The target is the acyl carrier protein of Novosphingobium sp. B1.

Target sequence: MTLPDYITRYLRNPLICPRQDRITDPLATWSDLGMHDGARDLARWEIAMLIEDETGCPMIADDVIEKWETLADVAEAAMWFEGVVV

Starting nanobody, numbered sequentially along its chain: QVQLVESGGGLVQAGGSLRLSCAASGSNFIIYLAGWYRQAPGKQRELVAVIKSDGGTKYADSVEGRSTISSDNAKNTVYLQLSSLKPEDTAVYYCNALLVLLGPPLTLSEYWGQGTQVTVSS

Backbone model:
Amino acid sequence: MTLPDYITRYLRNPLICPRQDRITDPLATWSDLGMHDGARDLARWEIAMLIEDETGCPMIADDVIEKWETLADVAEAAMWFEGVVV
Amino acid sequence: QVQLVESGGGLVQAGGSLRLSCAASGSNFIIYLAGWYRQAPGKQRELVAVIKSDGGTKYADSVEGRSTISSDNAKNTVYLQLSSLKPEDTAVYYCNALLVLLGPPLTLSEYWGQGTQVTVSS
Repeated sequence: MTLPDYITRYLRNPLICPRQDRITDPLATWSDLGMHDGARDLARWEIAMLIEDETGCPMIADDVIEKWETLADVAEAAMWFEGVVV
Repeated sequence: QVQLVESGGGLVQAGGSLRLSCAASGSNFIIYLAGWYRQAPGKQRELVAVIKSDGGTKYADSVEGRSTISSDNAKNTVYLQLSSLKPEDTAVYYCNALLVLLGPPLTLSEYWGQGTQVTVSS
């Protein structure tokens, strides 16, 4: 799976993702990326905001966002919203 | 050392409003991302609202349309305005922030406030 460029740019900040060697692993979890516990909740919400901004989706629901555990989940979500809204 | 200090909680009647404040003390940091969580008795903590340093915001479904998160970067303070309050909004509200500490090296660090009680009576 391929992450969209706007998500990859977000992840390539080592302050956000200390484990830069893991950002190409579709099975990497937030913990595998080295994120703080609180940052995991906020990372899902921040990524949702990035997808909303890029695709024009008005609001991604909480219960959808809560299911994102791996980079593959994020990649699938981004592709789905890009296809639905564009 | 950085501390988050919350204020503005209290007892409010249903339909009322409150403004919560979260002031970050200290120096040599930038607020990267801040948010409010809440935890009702016997329930898991839930994220209520977040604000990014660029002004972008997102709200939980349960408070969408009834809340506004804002920041005053000059004062390092984040606000949560709650309106049309309901008894189910009763919880301890916690400020949470990710700060970029500006020392060499730059680091991203998480901070939590101690919580402020919001009680909504009917």

All structures and binding outcomes here came from computation, and none was measured.

## Step 1: L33N and E110D

In the binder, L33 of CDR1 lay against target L42, and E110 of CDR3 against target G38. Carrying L33N and E110D, the binder was predicted to attach far less firmly than the starting design. No reliable pose emerged. Placing polar asparagine against a leucine may have been costly, though neither change was tested alone.

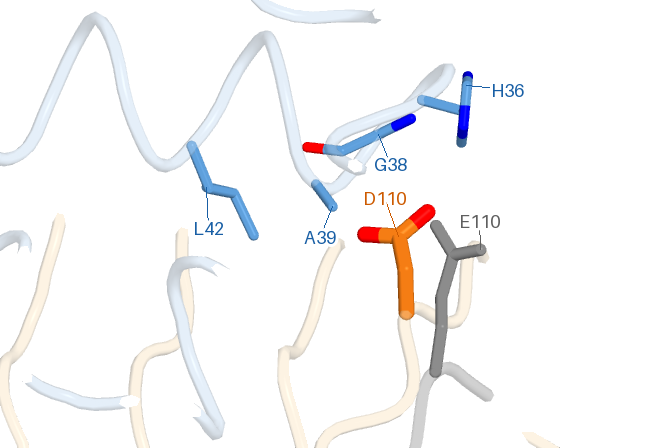
E110D near target G38 and L42, with the old side chain gray, the new one orange and target residues blue. The close-ups each come from a single predicted structure, whose polar contacts are dashed; a bond that most other predictions lack is treated as absent in the text.

## Step 2: V50F and T107V

Binder V50, in CDR2, rested on target L42 and W45, while T107, in CDR3, grazed target L15. Against the starting design, the V50F/T107V variant ranked far lower for predicted binding. Its placement was uncertain, leaving crowding by the phenylalanine ring only a possibility.

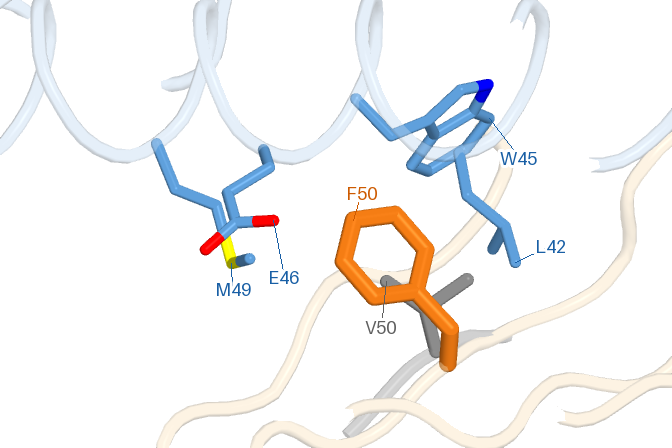
V50F beside target L42 and W45.

## Step 3: L33I and L106E

Binder L33 touched target L42, and L106, in CDR3, touched target L15. With L33I and L106E in place, the binder outperformed the starting design in the predictions and became the best design so far. I33 kept the hydrophobic contact with L42, while E106 only brushed L15. These contacts did not explain the gain.

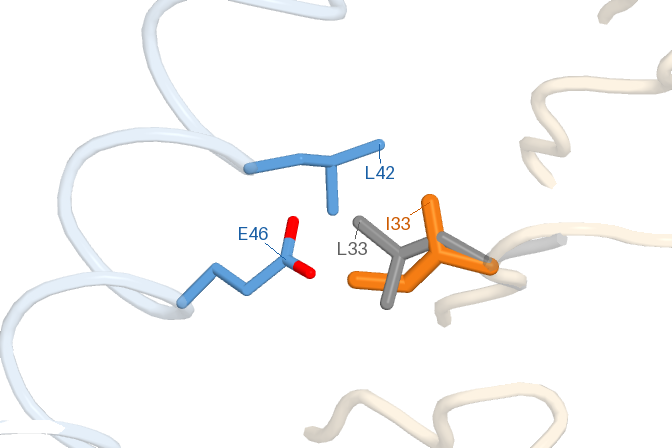
L33I with target L42 and E46.

## Step 4: Y32V, Y59H and E106P

Binder Y32, in CDR1, sat against target I16 and E46, hydrogen-bonding to the latter. Y59, in CDR2, skimmed target W45, M59 and D62, and E106 skimmed L15. Together, Y32V, Y59H and E106P greatly worsened modelled binding, and no dependable pose was found. Valine cannot donate tyrosine's side-chain hydrogen bond, one plausible cause among several.

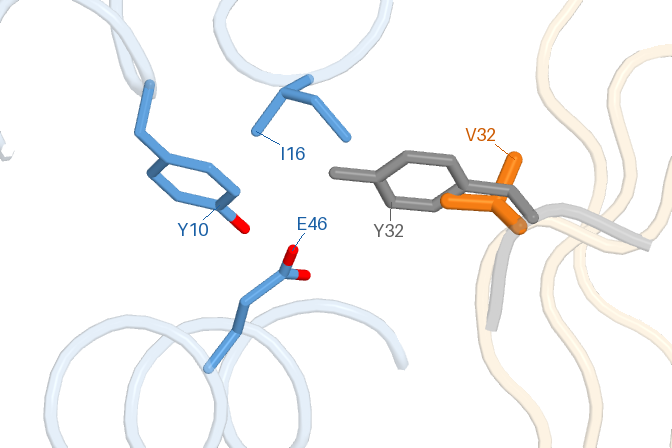
Y32V near target I16 and E46.

## Step 5: Y32F and T107I

Binder Y32 offered its hydroxyl to target E46 and also touched I16, while T107 lay at the edge of target L15. Carrying Y32F and T107I, the binder was expected to hold far less firmly. It could not be placed with confidence. Phenylalanine keeps the ring but lacks the hydroxyl, suggesting that the ring alone was insufficient, although T107I may have contributed.

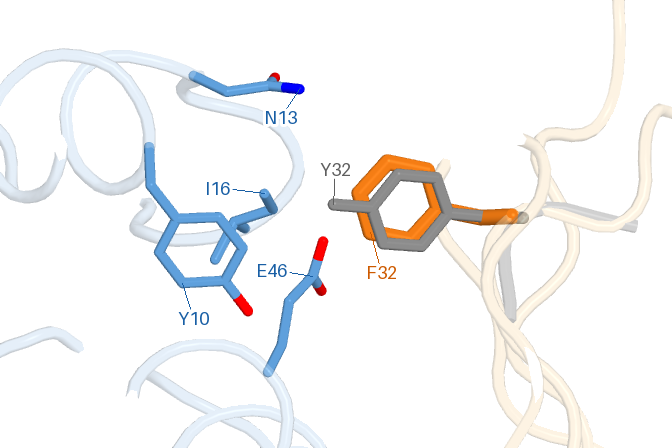
Y32F near target I16 and E46.

## Step 6: V50F, Y59W and L108I

Binder V50 now contacted target L42, W45 and M49. Y59 lightly touched W45, M59 and D62, and L108, in CDR3, lay on L15. Against the best design so far, the V50F/Y59W/L108I variant ranked lower for predicted binding.

F50 retained only L42, W59 settled on target M59, and I108 kept L15. Binder L47 lost L42, and binder K58 lost its hydrogen bond to the target I60 backbone. The larger rings may have displaced their neighbors.

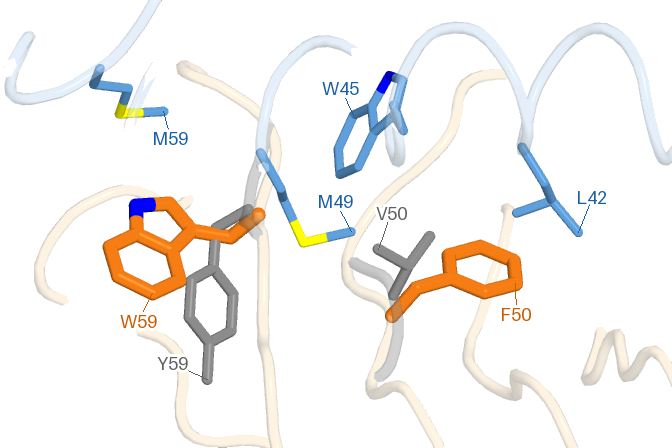
V50F and Y59W among target L42, W45, M49 and M59.

## Step 7: V50I, V100G and E110T

Binder V50 sat among target L42, W45 and M49. In CDR3, V100 grazed L15 and E110 met G38. With V50I, V100G and E110T in place, the binder fell far short of the best design so far in the predictions. Without a trustworthy pose, extra bulk, loop flexibility and lost charge could not be told apart as causes.

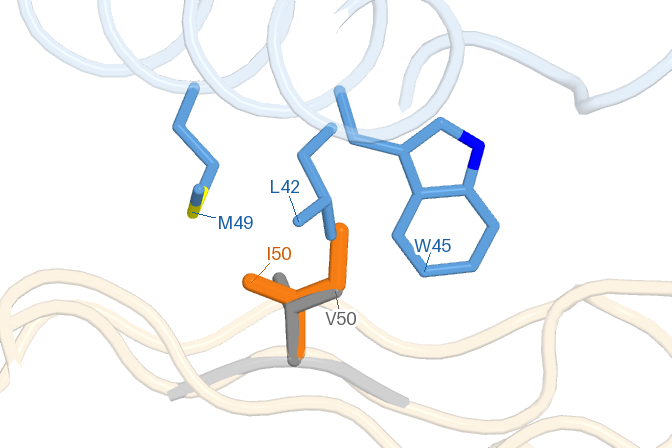
V50I laid onto the earlier design's pose, with target L42, W45 and M49.

## Step 8: G56R and E110D

Binder G56, in CDR2, scarcely reached target M49, and E110 rested on target G38. G56R with E110D improved computed binding, and both were carried forward.

R56 lay against target M49 and D53 and formed salt bridges with E52 and D53. D110 kept G38, while binder K58 lost contact with target A48. A long, positive side chain reaching this acidic patch was the likeliest source of the gain.

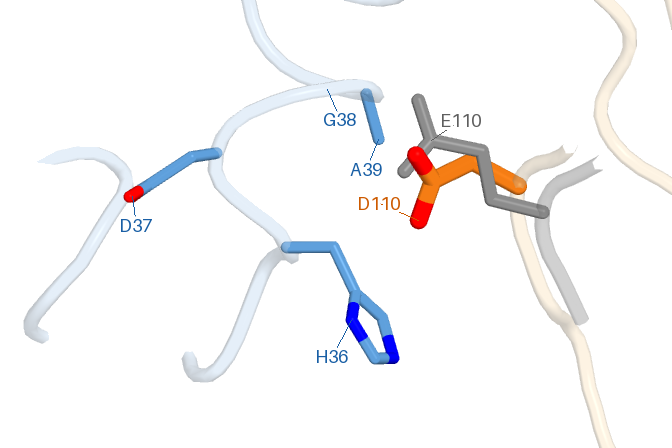
E110D beside target H36, D37, G38 and A39.

## Step 9: V50I and T107S

Binder V50 touched target L42, W45 and M49, and T107 brushed L15. Carrying V50I and T107S, the binder was predicted to attach less firmly. I50 kept W45 and M49 but left L42, S107 still brushed L15, and binder R56 lost its bridge to E52. As with phenylalanine, the site may have had little room beyond valine.

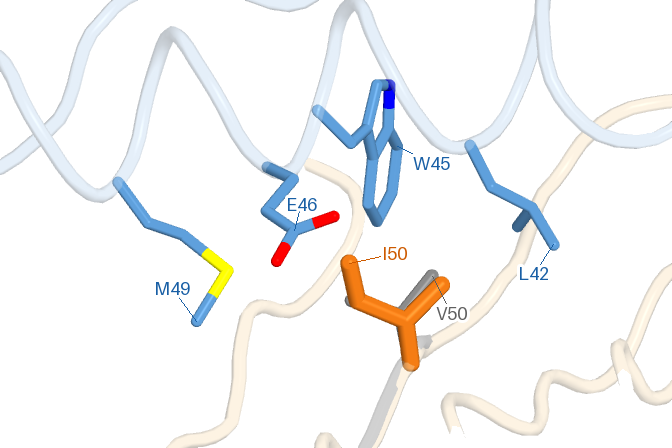
V50I among target L42, W45 and M49.

## Step 10: Y32F and I33V

Binder Y32 engaged target I16 and E46, and I33 leaned on L42. Against the best design so far, the Y32F/I33V variant ranked far lower for predicted binding.

F32 kept I16 but lost E46 entirely, while V33 still reached L42. Among smaller shifts, binder Y37 left target D41 and V50 left M49. The missing hydrogen bond to E46 was the leading suspect.

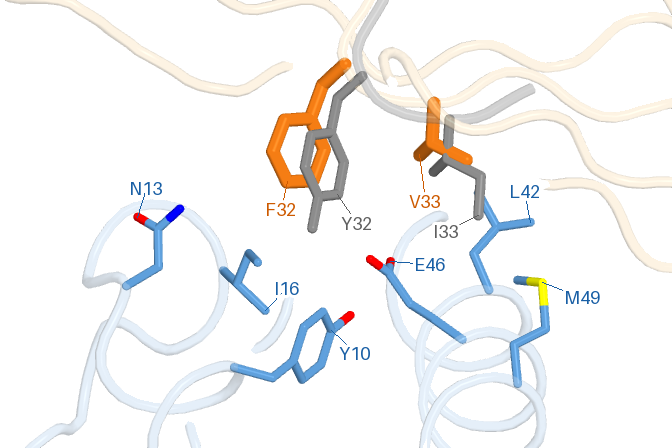
Y32F and I33V near target I16, L42 and E46.

## Step 11: Y32K and D110N

Binder Y32 bridged target I16 and E46, and D110 sat against G38. With Y32K and D110N in place, the binder badly underperformed the best design so far in the predictions. No credible pose resulted. Lysine could in principle pair with E46, but may have been a poor substitute for a rigid ring beside I16. D110N also removed a charge.

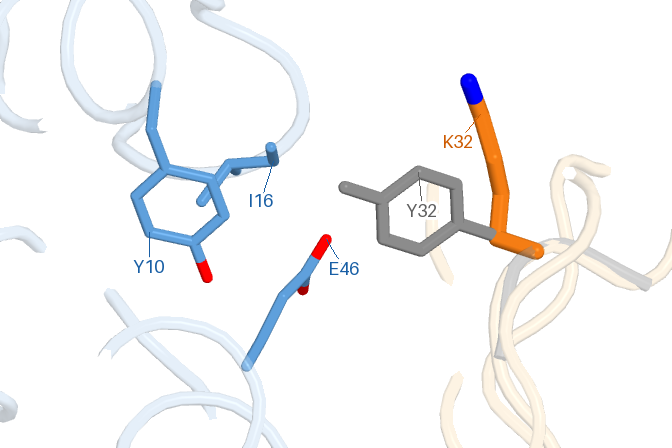
Y32K laid onto the earlier design's pose, with target Y10, I16 and E46.

## Step 12: Y32W and T107L

Binder Y32 lay against target I16 and E46, hydrogen-bonding to E46, and T107 grazed L15. Y32W with T107L worsened modelled binding, though less severely than the other variants at position 32.

W32 kept I16 and the hydrogen bond but no longer nestled against E46, and L107 still only grazed L15. An aromatic donor seemed to preserve part of tyrosine's role.

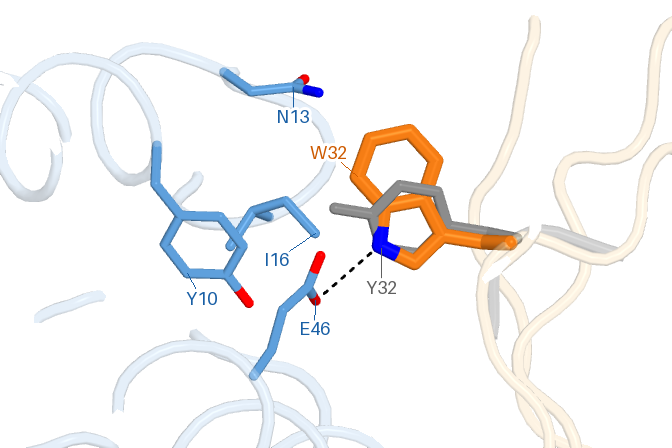
W32 replacing Y32 near target I16 and E46.

## Step 13: R56G and V100I

Binder R56 touched target M49 and formed salt bridges with E52 and D53, while V100 skimmed L15. Carrying R56G and V100I, the binder was expected to hold less firmly. G56 had only faint contact with M49, I100 still skimmed L15, and binder K58 regained A48. Losing the salt bridges probably explained the decline, mirroring step 8.

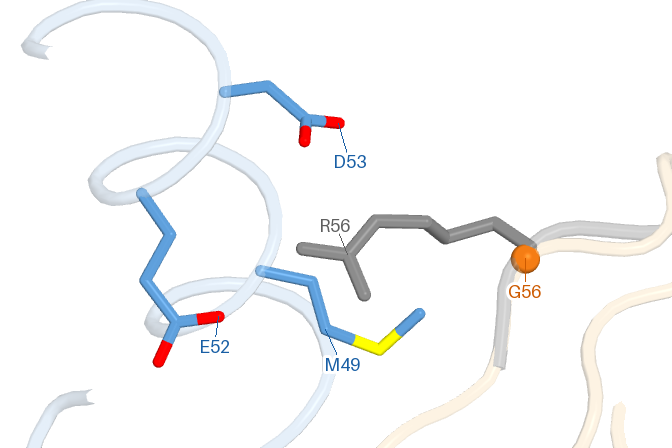
R56G opposite target M49, E52 and D53.

## Step 14: D54T, V100I and S109G

Binder D54, in CDR2, and S109, in CDR3, had no lasting target contact, and V100 brushed L15. Against the best design so far, the D54T/V100I/S109G variant ranked higher for predicted binding, and all three changes were kept.

Their own contacts were unchanged, but binder D110 gained a hydrogen bond to the target G38 backbone. Glycine may have let the loop adjust, and removing D54's charge may have suited this acidic target. Neither idea was tested separately.

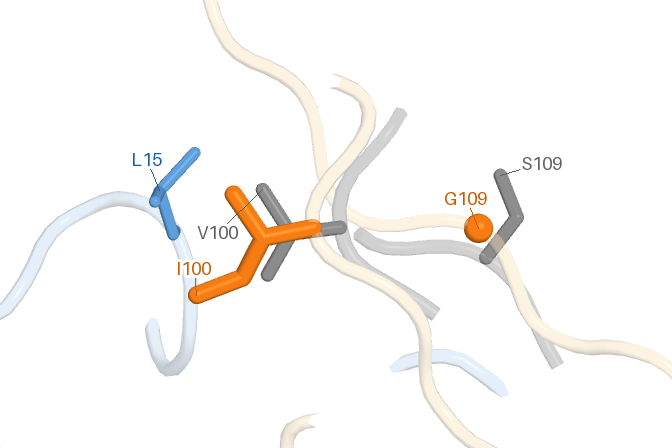
V100I and S109G with target L15.

## Step 15: T57G and L98F

Binder T57, in CDR2, grazed target M49, and L98, in CDR3, rested on A39 and L42. With T57G and L98F in place, the binder underperformed the best design so far in the predictions.

G57 still grazed M49, and F98 added contact with G38. Binder K58 and I100 also gained contacts, but D110 lost its hydrogen bond to G38. The ring may have crowded that bond, outweighing the extra packing.

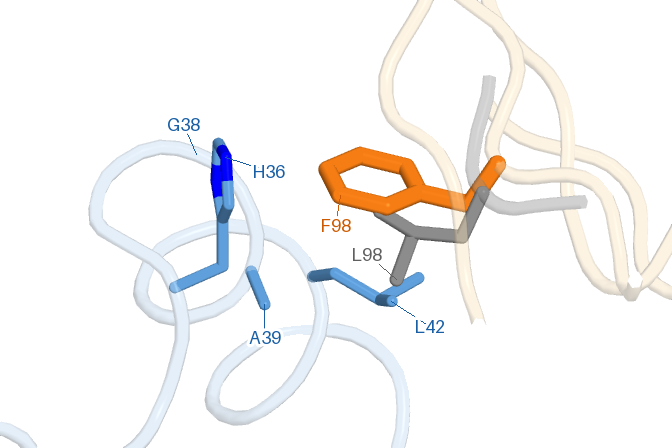
L98F beside target G38, A39 and L42.

## Step 16: L98E, I100V and L108M

Binder L98 lay on target A39 and L42, while I100 brushed L15 and L108 pressed against it. L98E, I100V and L108M together greatly worsened computed binding.

E98 stayed against A39 and L42, V100 brushed L15, and M108 added I16. Binder L47 lost L42, and D110 lost its bond to G38. Pressing a carboxylate onto a hydrophobic surface was the most plausible penalty.

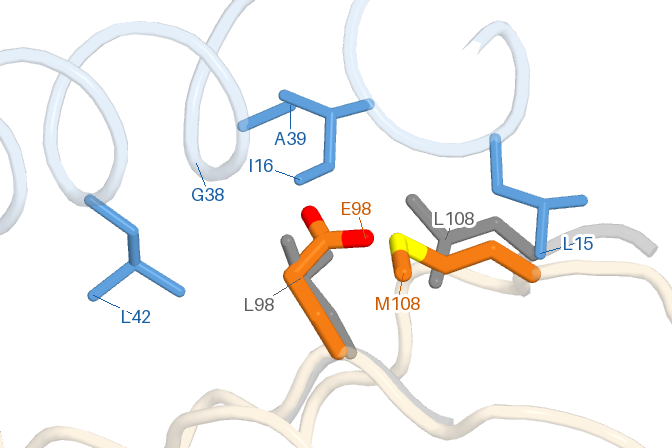
L108M and L98E near target L15, I16, A39 and L42.

## Step 17: T57K and L98T

Binder T57 lightly touched target M49, and L98 covered A39 and L42. Carrying T57K and L98T, the binder was predicted to attach far less firmly. K57 formed no salt bridge and only skimmed M49. T98 lost A39 and hardly reached L42, suggesting that threonine was too short and polar for this patch.

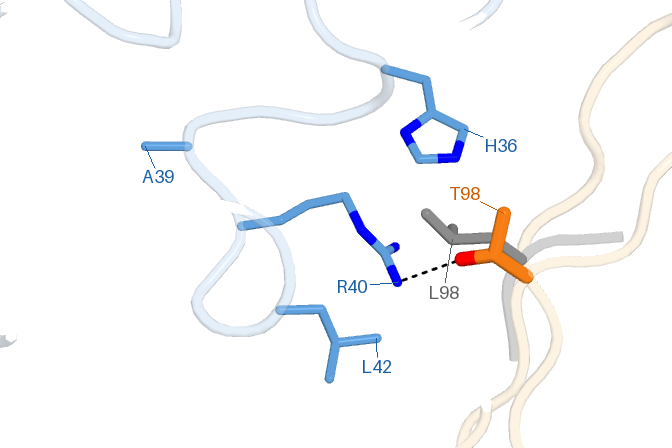
L98T near target A39 and L42.

## Step 18: K52F and L108H

Binder K52, in CDR2, lay against target E46 and M49, forming a salt bridge with E46, and L108 touched L15. Against the best design so far, the K52F/L108H variant ranked far lower for predicted binding.

F52 added contact with W45 but could not form the bridge, and H108 kept L15. Binder Y32 left E46 and hydrogen-bonded to target N13 instead, while V50 lost M49. Depriving E46 of both polar partners probably did much of the harm.

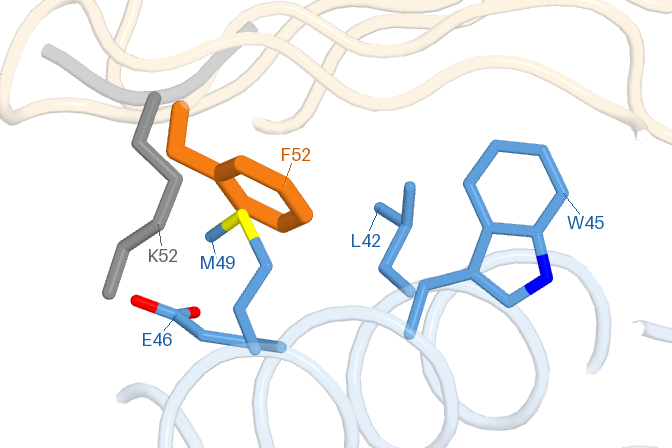
K52F among target W45, E46 and M49.

## What the predictions favored

The overall best came from step 14 and carried L33I, D54T, G56R, V100I, L106E, S109G and E110D. Its predicted binding was far better than the start's, with moderate confidence in the interface.

Final sequence: QVQLVESGGGLVQAGGSLRLSCAASGSNFIIYIAGWYRQAPGKQRELVAVIKSTGRTKYADSVEGRSTISSDNAKNTVYLQLSSLKPEDTAVYYCNALLILLGPPETLGDYWGQGTQVTVSS

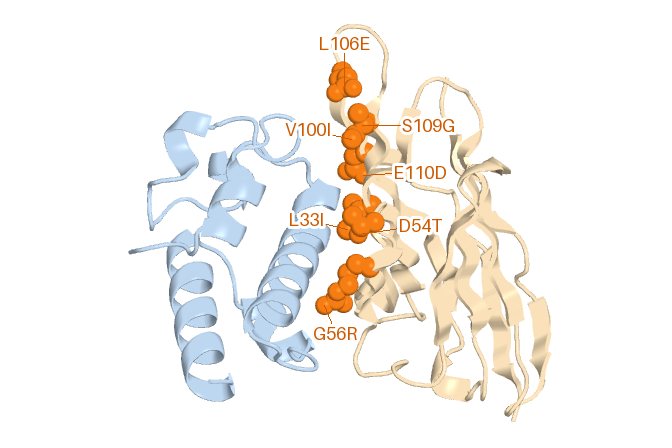
The final complex, with the target pale blue, the binder pale orange and side chains differing from the start as orange spheres.

The predictions favored hydrophobic packing on the target's helical L42, W45 and M49, flanked by polar partners for its acidic residues. Binder I33, V50 and L98, helped by framework L47 and A60, supplied that packing, and L108 covered target L15.

Target E46 was best served by tyrosine at binder position 32 and lysine at 52. Target E52 and D53 favored long, positive side chains: binder R56 bridged both, while K58 bridged E52 and hydrogen-bonded to the I60 backbone. Binder D110 and framework D61 added hydrogen bonds at target G38 and D62.

Since changes always came in groups, the cautions were inferences. The predictions argued against replacing binder Y32, enlarging V50, putting polar, charged or aromatic residues at position 98, and giving up the positive charges at 52 and 56.